# Designing a minibinder for a Nocardia DUF3558 protein

The target was a DUF3558 domain-containing protein from Nocardia wallacei, possibly just one domain of it.

Target sequence: MLAVAMAAVGCETSTVTEPPPGPPTSTALPVPPGPGPWTPAEVREYPCAVLSAEEIVRFGLDPHDVDATPGRQCGWEALTRPGDLDGHHFLYFRPDSQVRYPDEIRPPDPPDLPETEIEIGGRRALLKPVPRADDRNGACVVRVWVPSGGSFEFQVRAGSAFIGVDWDVCARTIEVATAVSAHLR

The site combined acidic residues (Asp65, Asp67, Glu77), basic ones (Arg132, Arg157), nonpolar side chains (Leu79, Phe90, Ile163) and the small residues from Ala158 to Ala161. A 64-residue helical binder faced it mainly with helices 2 and 3.

Starting binder: MSAFEKFKAFIKEQAKRADSRNYRDLIFEIDDRFYETYNQLSDEEREEVKALMREAFKAMRKLR

Backbone model:
Amino acid sequence: MLAVAMAAVGCETSTVTEPPPGPPTSTALPVPPGPGPWTPAEVREYPCAVLSAEEIVRFGLDPHDVDATPGRQCGWEALTRPGDLDGHHFLYFRPDSQVRYPDEIRPPDPPDLPETEIEIGGRRALLKPVPRADDRNGACVVRVWVPSGGSFEFQVRAGSAFIGVDWDVCARTIEVATAVSAHLR
Amino acid sequence: MSAFEKFKAFIKEQAKRADSRNYRDLIFEIDDRFYETYNQLSDEEREEVKALMREAFKAMRKLR
Repeated sequence: MLAVAMAAVGCETSTVTEPPPGPPTSTALPVPPGPGPWTPAEVREYPCAVLSAEEIVRFGLDPHDVDATPGRQCGWEALTRPGDLDGHHFLYFRPDSQVRYPDEIRPPDPPDLPETEIEIGGRRALLKPVPRADDRNGACVVRVWVPSGGSFEFQVRAGSAFIGVDWDVCARTIEVATAVSAHLR
Repeated sequence: MSAFEKFKAFIKEQAKRADSRNYRDLIFEIDDRFYETYNQLSDEEREEVKALMREAFKAMRKLR
């Protein structure tokens, strides 16, 4: 039953017409290598793996309802109360393996809010509030540089029920980005 | 039609288009449209469209 038993069933000596579950492992299963921490490049094709199911639940997210765009981002939708819009917001994680230079040159948005340099997990980060319509608390973005030389962006976008509500969207952004940062290197 | 009636029709149309592949995008589009429409609605109209949004989003999330 061993080496010469090429296959239990007709063997893989594929004829030209045989499309076999062949000699190479045929399926590429898109999972991140190892348990982490990962570089942005390593997690880029599996961006929703950056947070564990336990962390997702702790942040008020549904671990079975994630919006993965391999090679680009993971998205989550938060519903802080069952069946209503109160507390509704969107969260996005975007690994960026291309950034070798922590001093990214971005023209400031002169009518916008100022960018603020902060630290997340001892790492350099730039925090930028993003107004939406007339609401100063519409969104917030943070970019964090990791030791491998890459970075990631984390964004929170307030749901429209927050219009006119004083909610610290940037504090939410920092909170979740801190957990994300701990899984990256 | 008024901004109110246009937005209600938009919510209903997106909910009819929703499927397991697009419902998240459509929820986002409805929410984003409310930001754009908000200042054109009275307080009473805002509460009515929020109720419609809650019903639509609940139904759309079942499509997952």

All structures and binding changes here came from a model's predictions, and none was measured. A script chose the mutations, applying each set to the running best.

## Round 1: D32E, F34L, Y35W

The binder's Asp32 formed salt bridges with target Arg132 and Arg157, and its Phe34 lay against target Ser160. Binder Tyr35 contacted the target's Arg132, Ala158 to Ser160, and Ile163.

Computed binding went up, and this became the running best. The pose shifted, with Glu32 keeping both bridges and Leu34 still on Ser160. Trp35 additionally reached target Asp135 and Gly138. Its larger ring may have covered the patch better, though the three effects could not be separated.

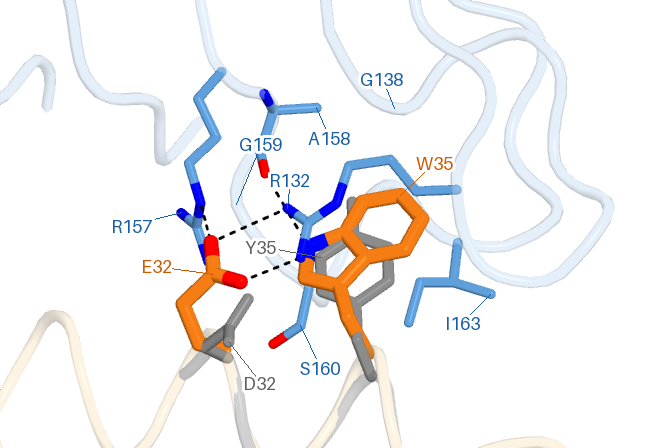
Y35W and D32E near target Arg132, Arg157 and Ile163, with old side chains gray, new ones orange and target residues blue. Only one of the repeated predictions is pictured each time, with dashes for its possible hydrogen bonds; the text counts only contacts that most of the models share.

## Round 2: E32R, W35F, R61H

Binder Glu32 paired with the two target arginines, beside the broad Trp35 contact. Binder Arg61 bridged to target Glu77 and touched Leu79 and His88.

The predicted loss was large, and no reliable complex emerged. Placing arginine opposite two arginines plausibly caused repulsion, while the other mutations shrank a ring and weakened a charge pair.

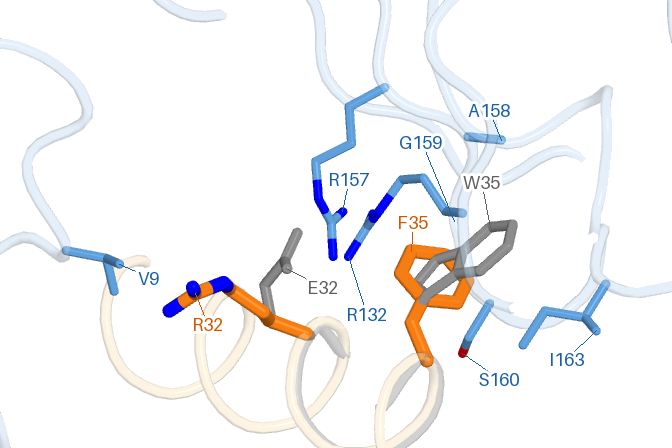
W35F and E32R overlaid on the earlier pose, near target Arg132, Arg157 and Ile163.

## Round 3: D19H, Y23H, E29V

Binder Asp19 and Glu29 had no stable target contacts, and Tyr23 only grazed target Asp65.

The calculation strongly disfavored the variant and could not place it confidently. So little interface was involved that the contacts did not explain this.

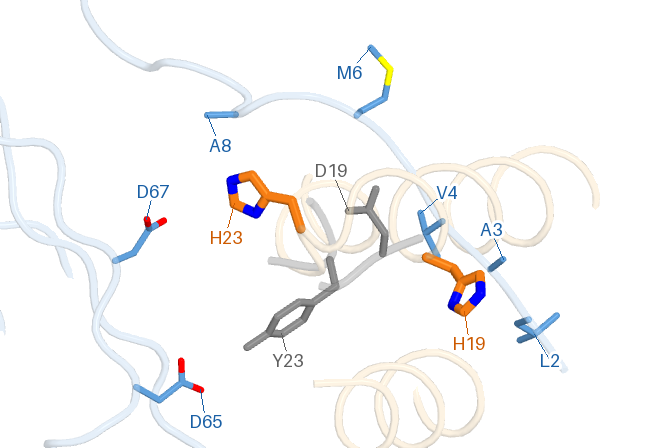
Y23H and D19H overlaid on the earlier pose, near target Asp65 and Asp67.

## Round 4: Y23F, D25L, L26H

Binder Tyr23 brushed target Asp65, binder Asp25 sat near the like charge of target Asp67, and Leu26 had no regular partner.

This was a much poorer predicted binder, with an uncertain pose. Any relief of repulsion was apparently outweighed, perhaps because a polar residue at 26 disturbed the binder's own packing.

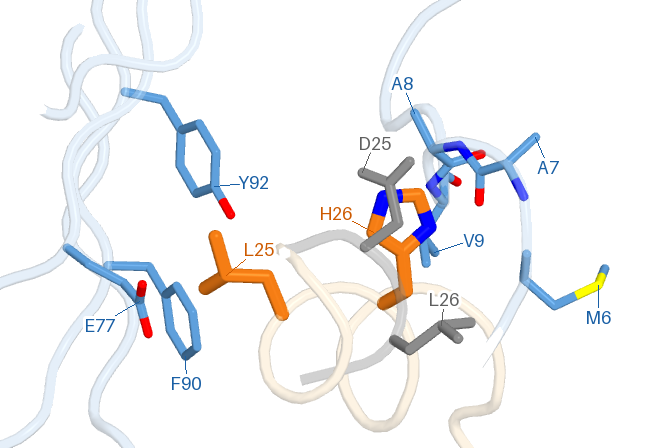
D25L and L26H overlaid on the earlier pose, with target Glu77, Phe90 and Tyr92.

## Round 5: N39Q

In the running best, binder Asn39 of helix 2 had no lasting target contact.

The mutation brought a predicted gain and was kept. The longer Gln39 just reached target Asp134, and binder Phe57 now rested on target His88. A subtle reseating may have helped more than the faint direct contact.

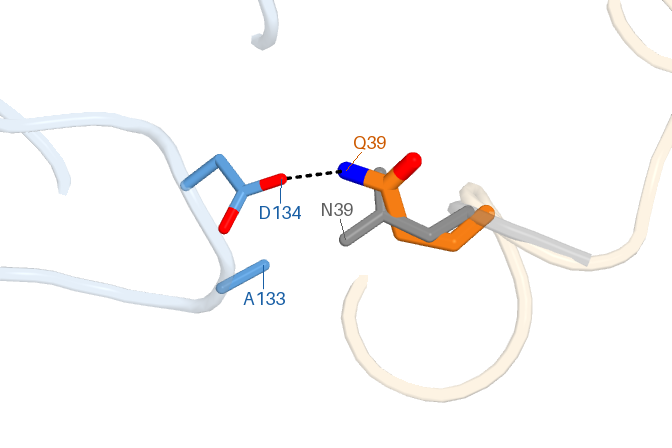
N39Q beside target Ala133 and Asp134.

## Round 6: M60I

Binder Met60, in helix 3, made no consistent contact with the target.

Computed binding fell sharply. Ile60 made none either, but the pose moved, and binder Lys50 and Met53 left target Leu85. Isoleucine branches next to the backbone and may have fitted the helix bundle less well than flexible methionine.

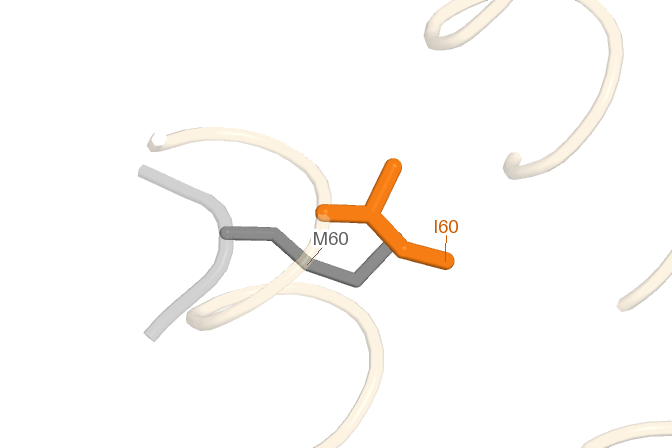
M60I, with no target residue close enough to draw.

## Round 7: R24H, F28Y, D31E, R54H

Binder Arg24 formed a salt bridge with target Asp65, and Phe28 lay on target Phe90 and Arg157. Binder Asp31 hydrogen-bonded to target Ser160, while Arg54 touched target Leu85.

The calculation disfavored this set. His24 traded the bridge for a hydrogen bond, and Tyr28, Glu31 and His54 added hydrogen bonds to target Arg157, His88 and Gly83, respectively. These apparently failed to offset the missing bridge and two lost packing contacts, binder Trp35 on Ser160 and binder Phe57 on His88.

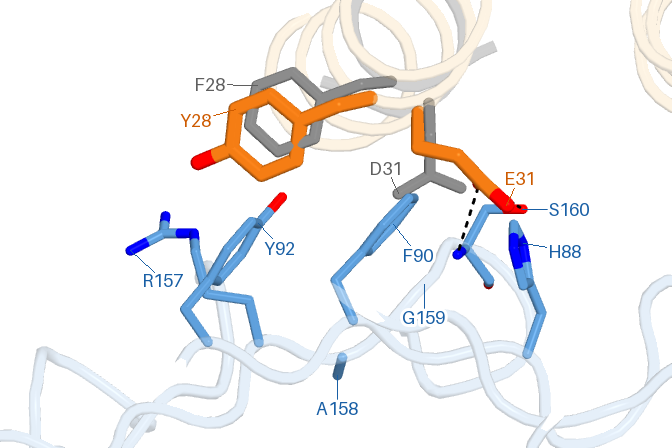
D31E and F28Y near target His88, Phe90, Arg157 and Ser160.

## Round 8: Y23F, D31A, E32D, R61S

Binder Tyr23 and Asp31 hydrogen-bonded to target Asp65 and Ser160, respectively. Binder Glu32 and Arg61 held their salt bridges.

A large predicted loss followed, without a trustworthy pose. Aspartate at 32 had formed both bridges in the starting design, so stripping the other three polar groups was the likelier cause.

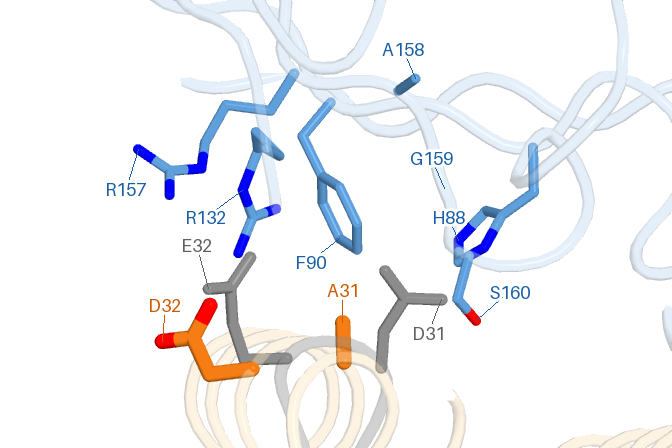
D31A and E32D overlaid on the earlier pose, near target Arg132, Arg157 and Ser160.

## Round 9: R21F, R46V, V49A, M53N

Of these binder residues, only Met53 steadily touched the target, at Leu85.

The variant was a better predicted binder and became the running best. Asn53 hydrogen-bonded to target Ser160, Val46 grazed target Ile163, and Phe21 and Ala49 remained without partners. Binder Leu34 gained Ile163, and binder Lys50 moved from Leu85 to target Ala161. A closer fit around Ser160 to Ile163 probably helped, though no single mutation could be credited.

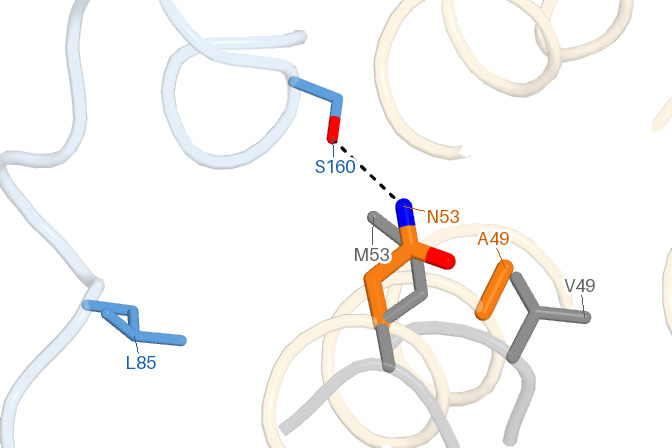
M53N and V49A near target Leu85 and Ser160.

## Round 10: Y23E, E32M, Y38P, R61Y

Binder Tyr23 bonded to target Asp65, and Tyr38 lay on target Ala133 and Ile163. Binder Glu32 and Arg61 supplied salt bridges.

Computed binding dropped steeply, leaving the placement unresolved. Likely burdens included an acid facing Asp65, a proline within helix 2, and the removal of two bridging charges.

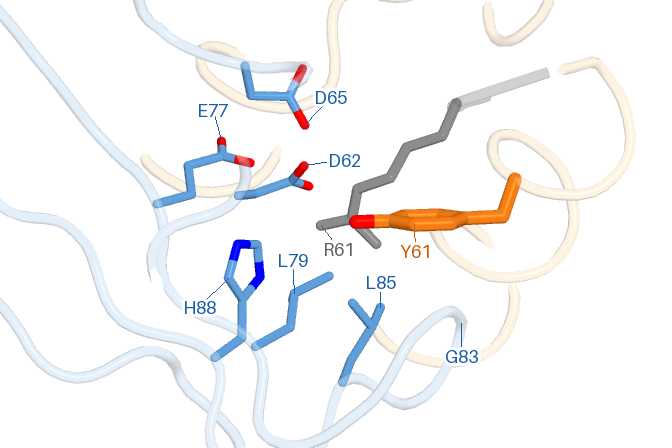
R61Y near target Glu77, Leu79 and His88.

## Round 11: Y38E

Binder Tyr38 covered the nonpolar target residues Ala133 and Ile163.

This mutation alone made a far poorer predicted binder, with no dependable pose. Glutamate probably offered too little nonpolar surface, and it brought a charge toward target Asp135.

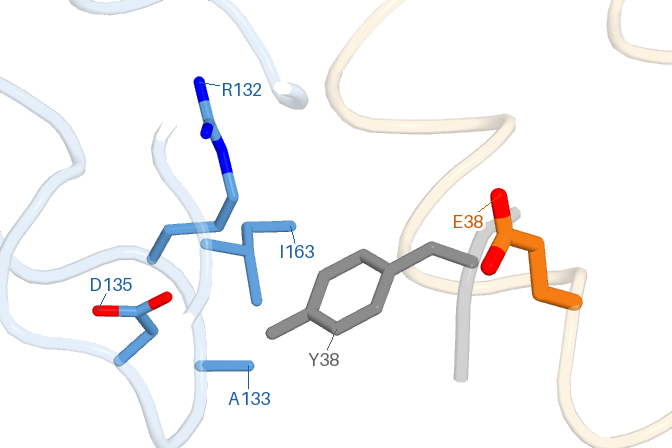
Y38E near target Ala133, Asp135 and Ile163.

## Round 12: R24E, D31N, R61E

Binder Arg24, Asp31 and Arg61 paired with target Asp65, Arg157 and Glu77, respectively.

The calculation heavily disfavored the changes and found no convincing arrangement. Two charge reversals and one neutralization presumably replaced attraction with repulsion along the site.

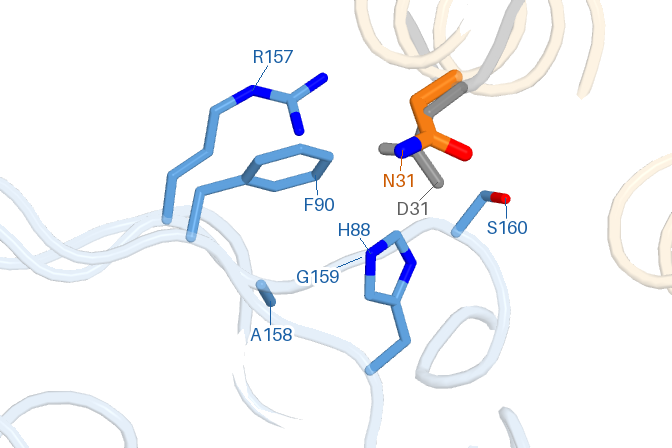
D31N overlaid on the earlier pose, near target Phe90, Arg157 and Ser160.

## Round 13: Y38W, F57N, R61Y, R64L

Binder Tyr38 touched target Ala133 and Ile163. Further along, binder Phe57, Arg61 and Arg64 met target His88, Glu77 and His64, respectively.

The result was a large predicted loss. In the shifted pose, Trp38 kept both partners, but Asn57 and Tyr61 moved to the target's Pro82 to Leu85 stretch, and Leu64 lost contact. This suggested that helix 3 had lost its anchors.

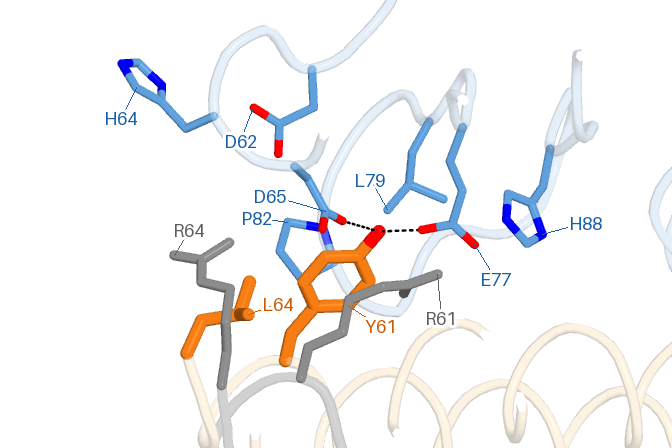
R61Y and R64L near target His64, Glu77 and Pro82.

## Round 14: E32G, R61Q, R64T

Binder Glu32 bridged to target Arg132 and Arg157, binder Arg61 to target Glu77, and binder Arg64 leaned on target His64.

Computed binding went down. Gly32 only skimmed Arg132, while Gln61 and Thr64 had no steady partners. The missing bridges probably mattered, but a pose survived, so their removal alone seemed insufficient to explain the earlier collapses.

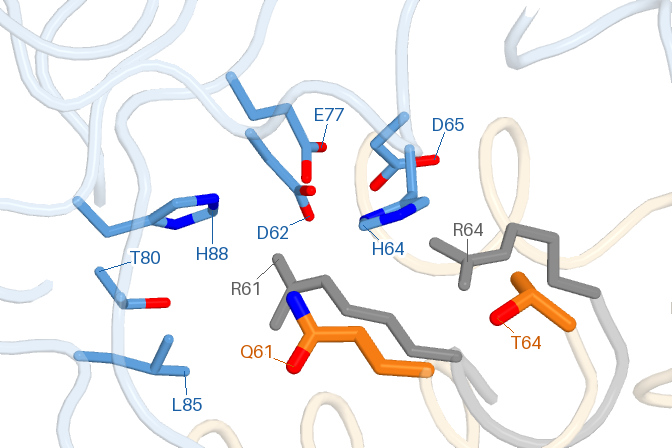
R61Q and R64T near target His64, Glu77 and His88.

## Round 15: L34I

Binder Leu34 sat against target Ser160 and Ile163.

The swap gave a predicted loss. Ile34 retained only Ser160; binder Lys50 also stopped packing against Ile163, and binder Phe57 and Arg61 left target His88. Because the two side chains are isomers, shape was the likely cause.

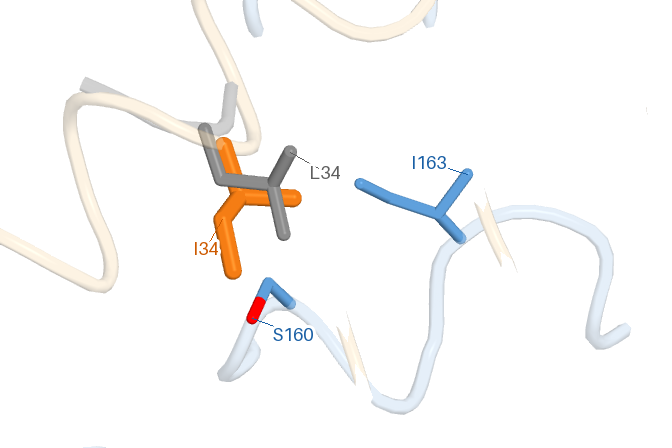
L34I beside target Ser160 and Ile163.

## The best design and what the target wants

The round 9 design was best overall, carrying D32E, F34L, Y35W, N39Q, R21F, R46V, V49A and M53N. It was a far better predicted binder than the start, with a confidently modelled interface.

Final binder: MSAFEKFKAFIKEQAKRADSFNYRDLIFEIDERLWETYQQLSDEEVEEAKALNREAFKAMRKLR

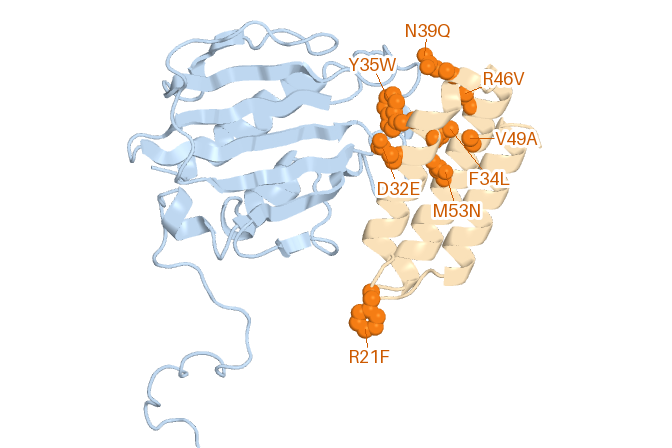
The final complex, with the target pale blue, the binder pale orange and side chains that differ from the start as orange spheres.

The predictions favored nonpolar cover around target Ile163, supplied by binder Leu34, Trp35 and Tyr38, with aromatic Phe28 and Phe57 on target Phe90 and His88. They also favored matched charges: acids at binder 31 and 32 facing the target arginines, and arginines at 24 and 61 facing target Asp65 and Glu77. Binder Tyr23, Lys50 and Asn53 added hydrogen bonds. Most of these preferences were inferred from contacts and grouped mutations.

Single mutations gave the clearest advice: the calculation preferred glutamine to asparagine at binder 39, and disfavored glutamate at 38 and isoleucine at 34 or 60. Charge reversals at the salt bridges also looked worth avoiding, and even positions with no target contact could shift the predicted fit.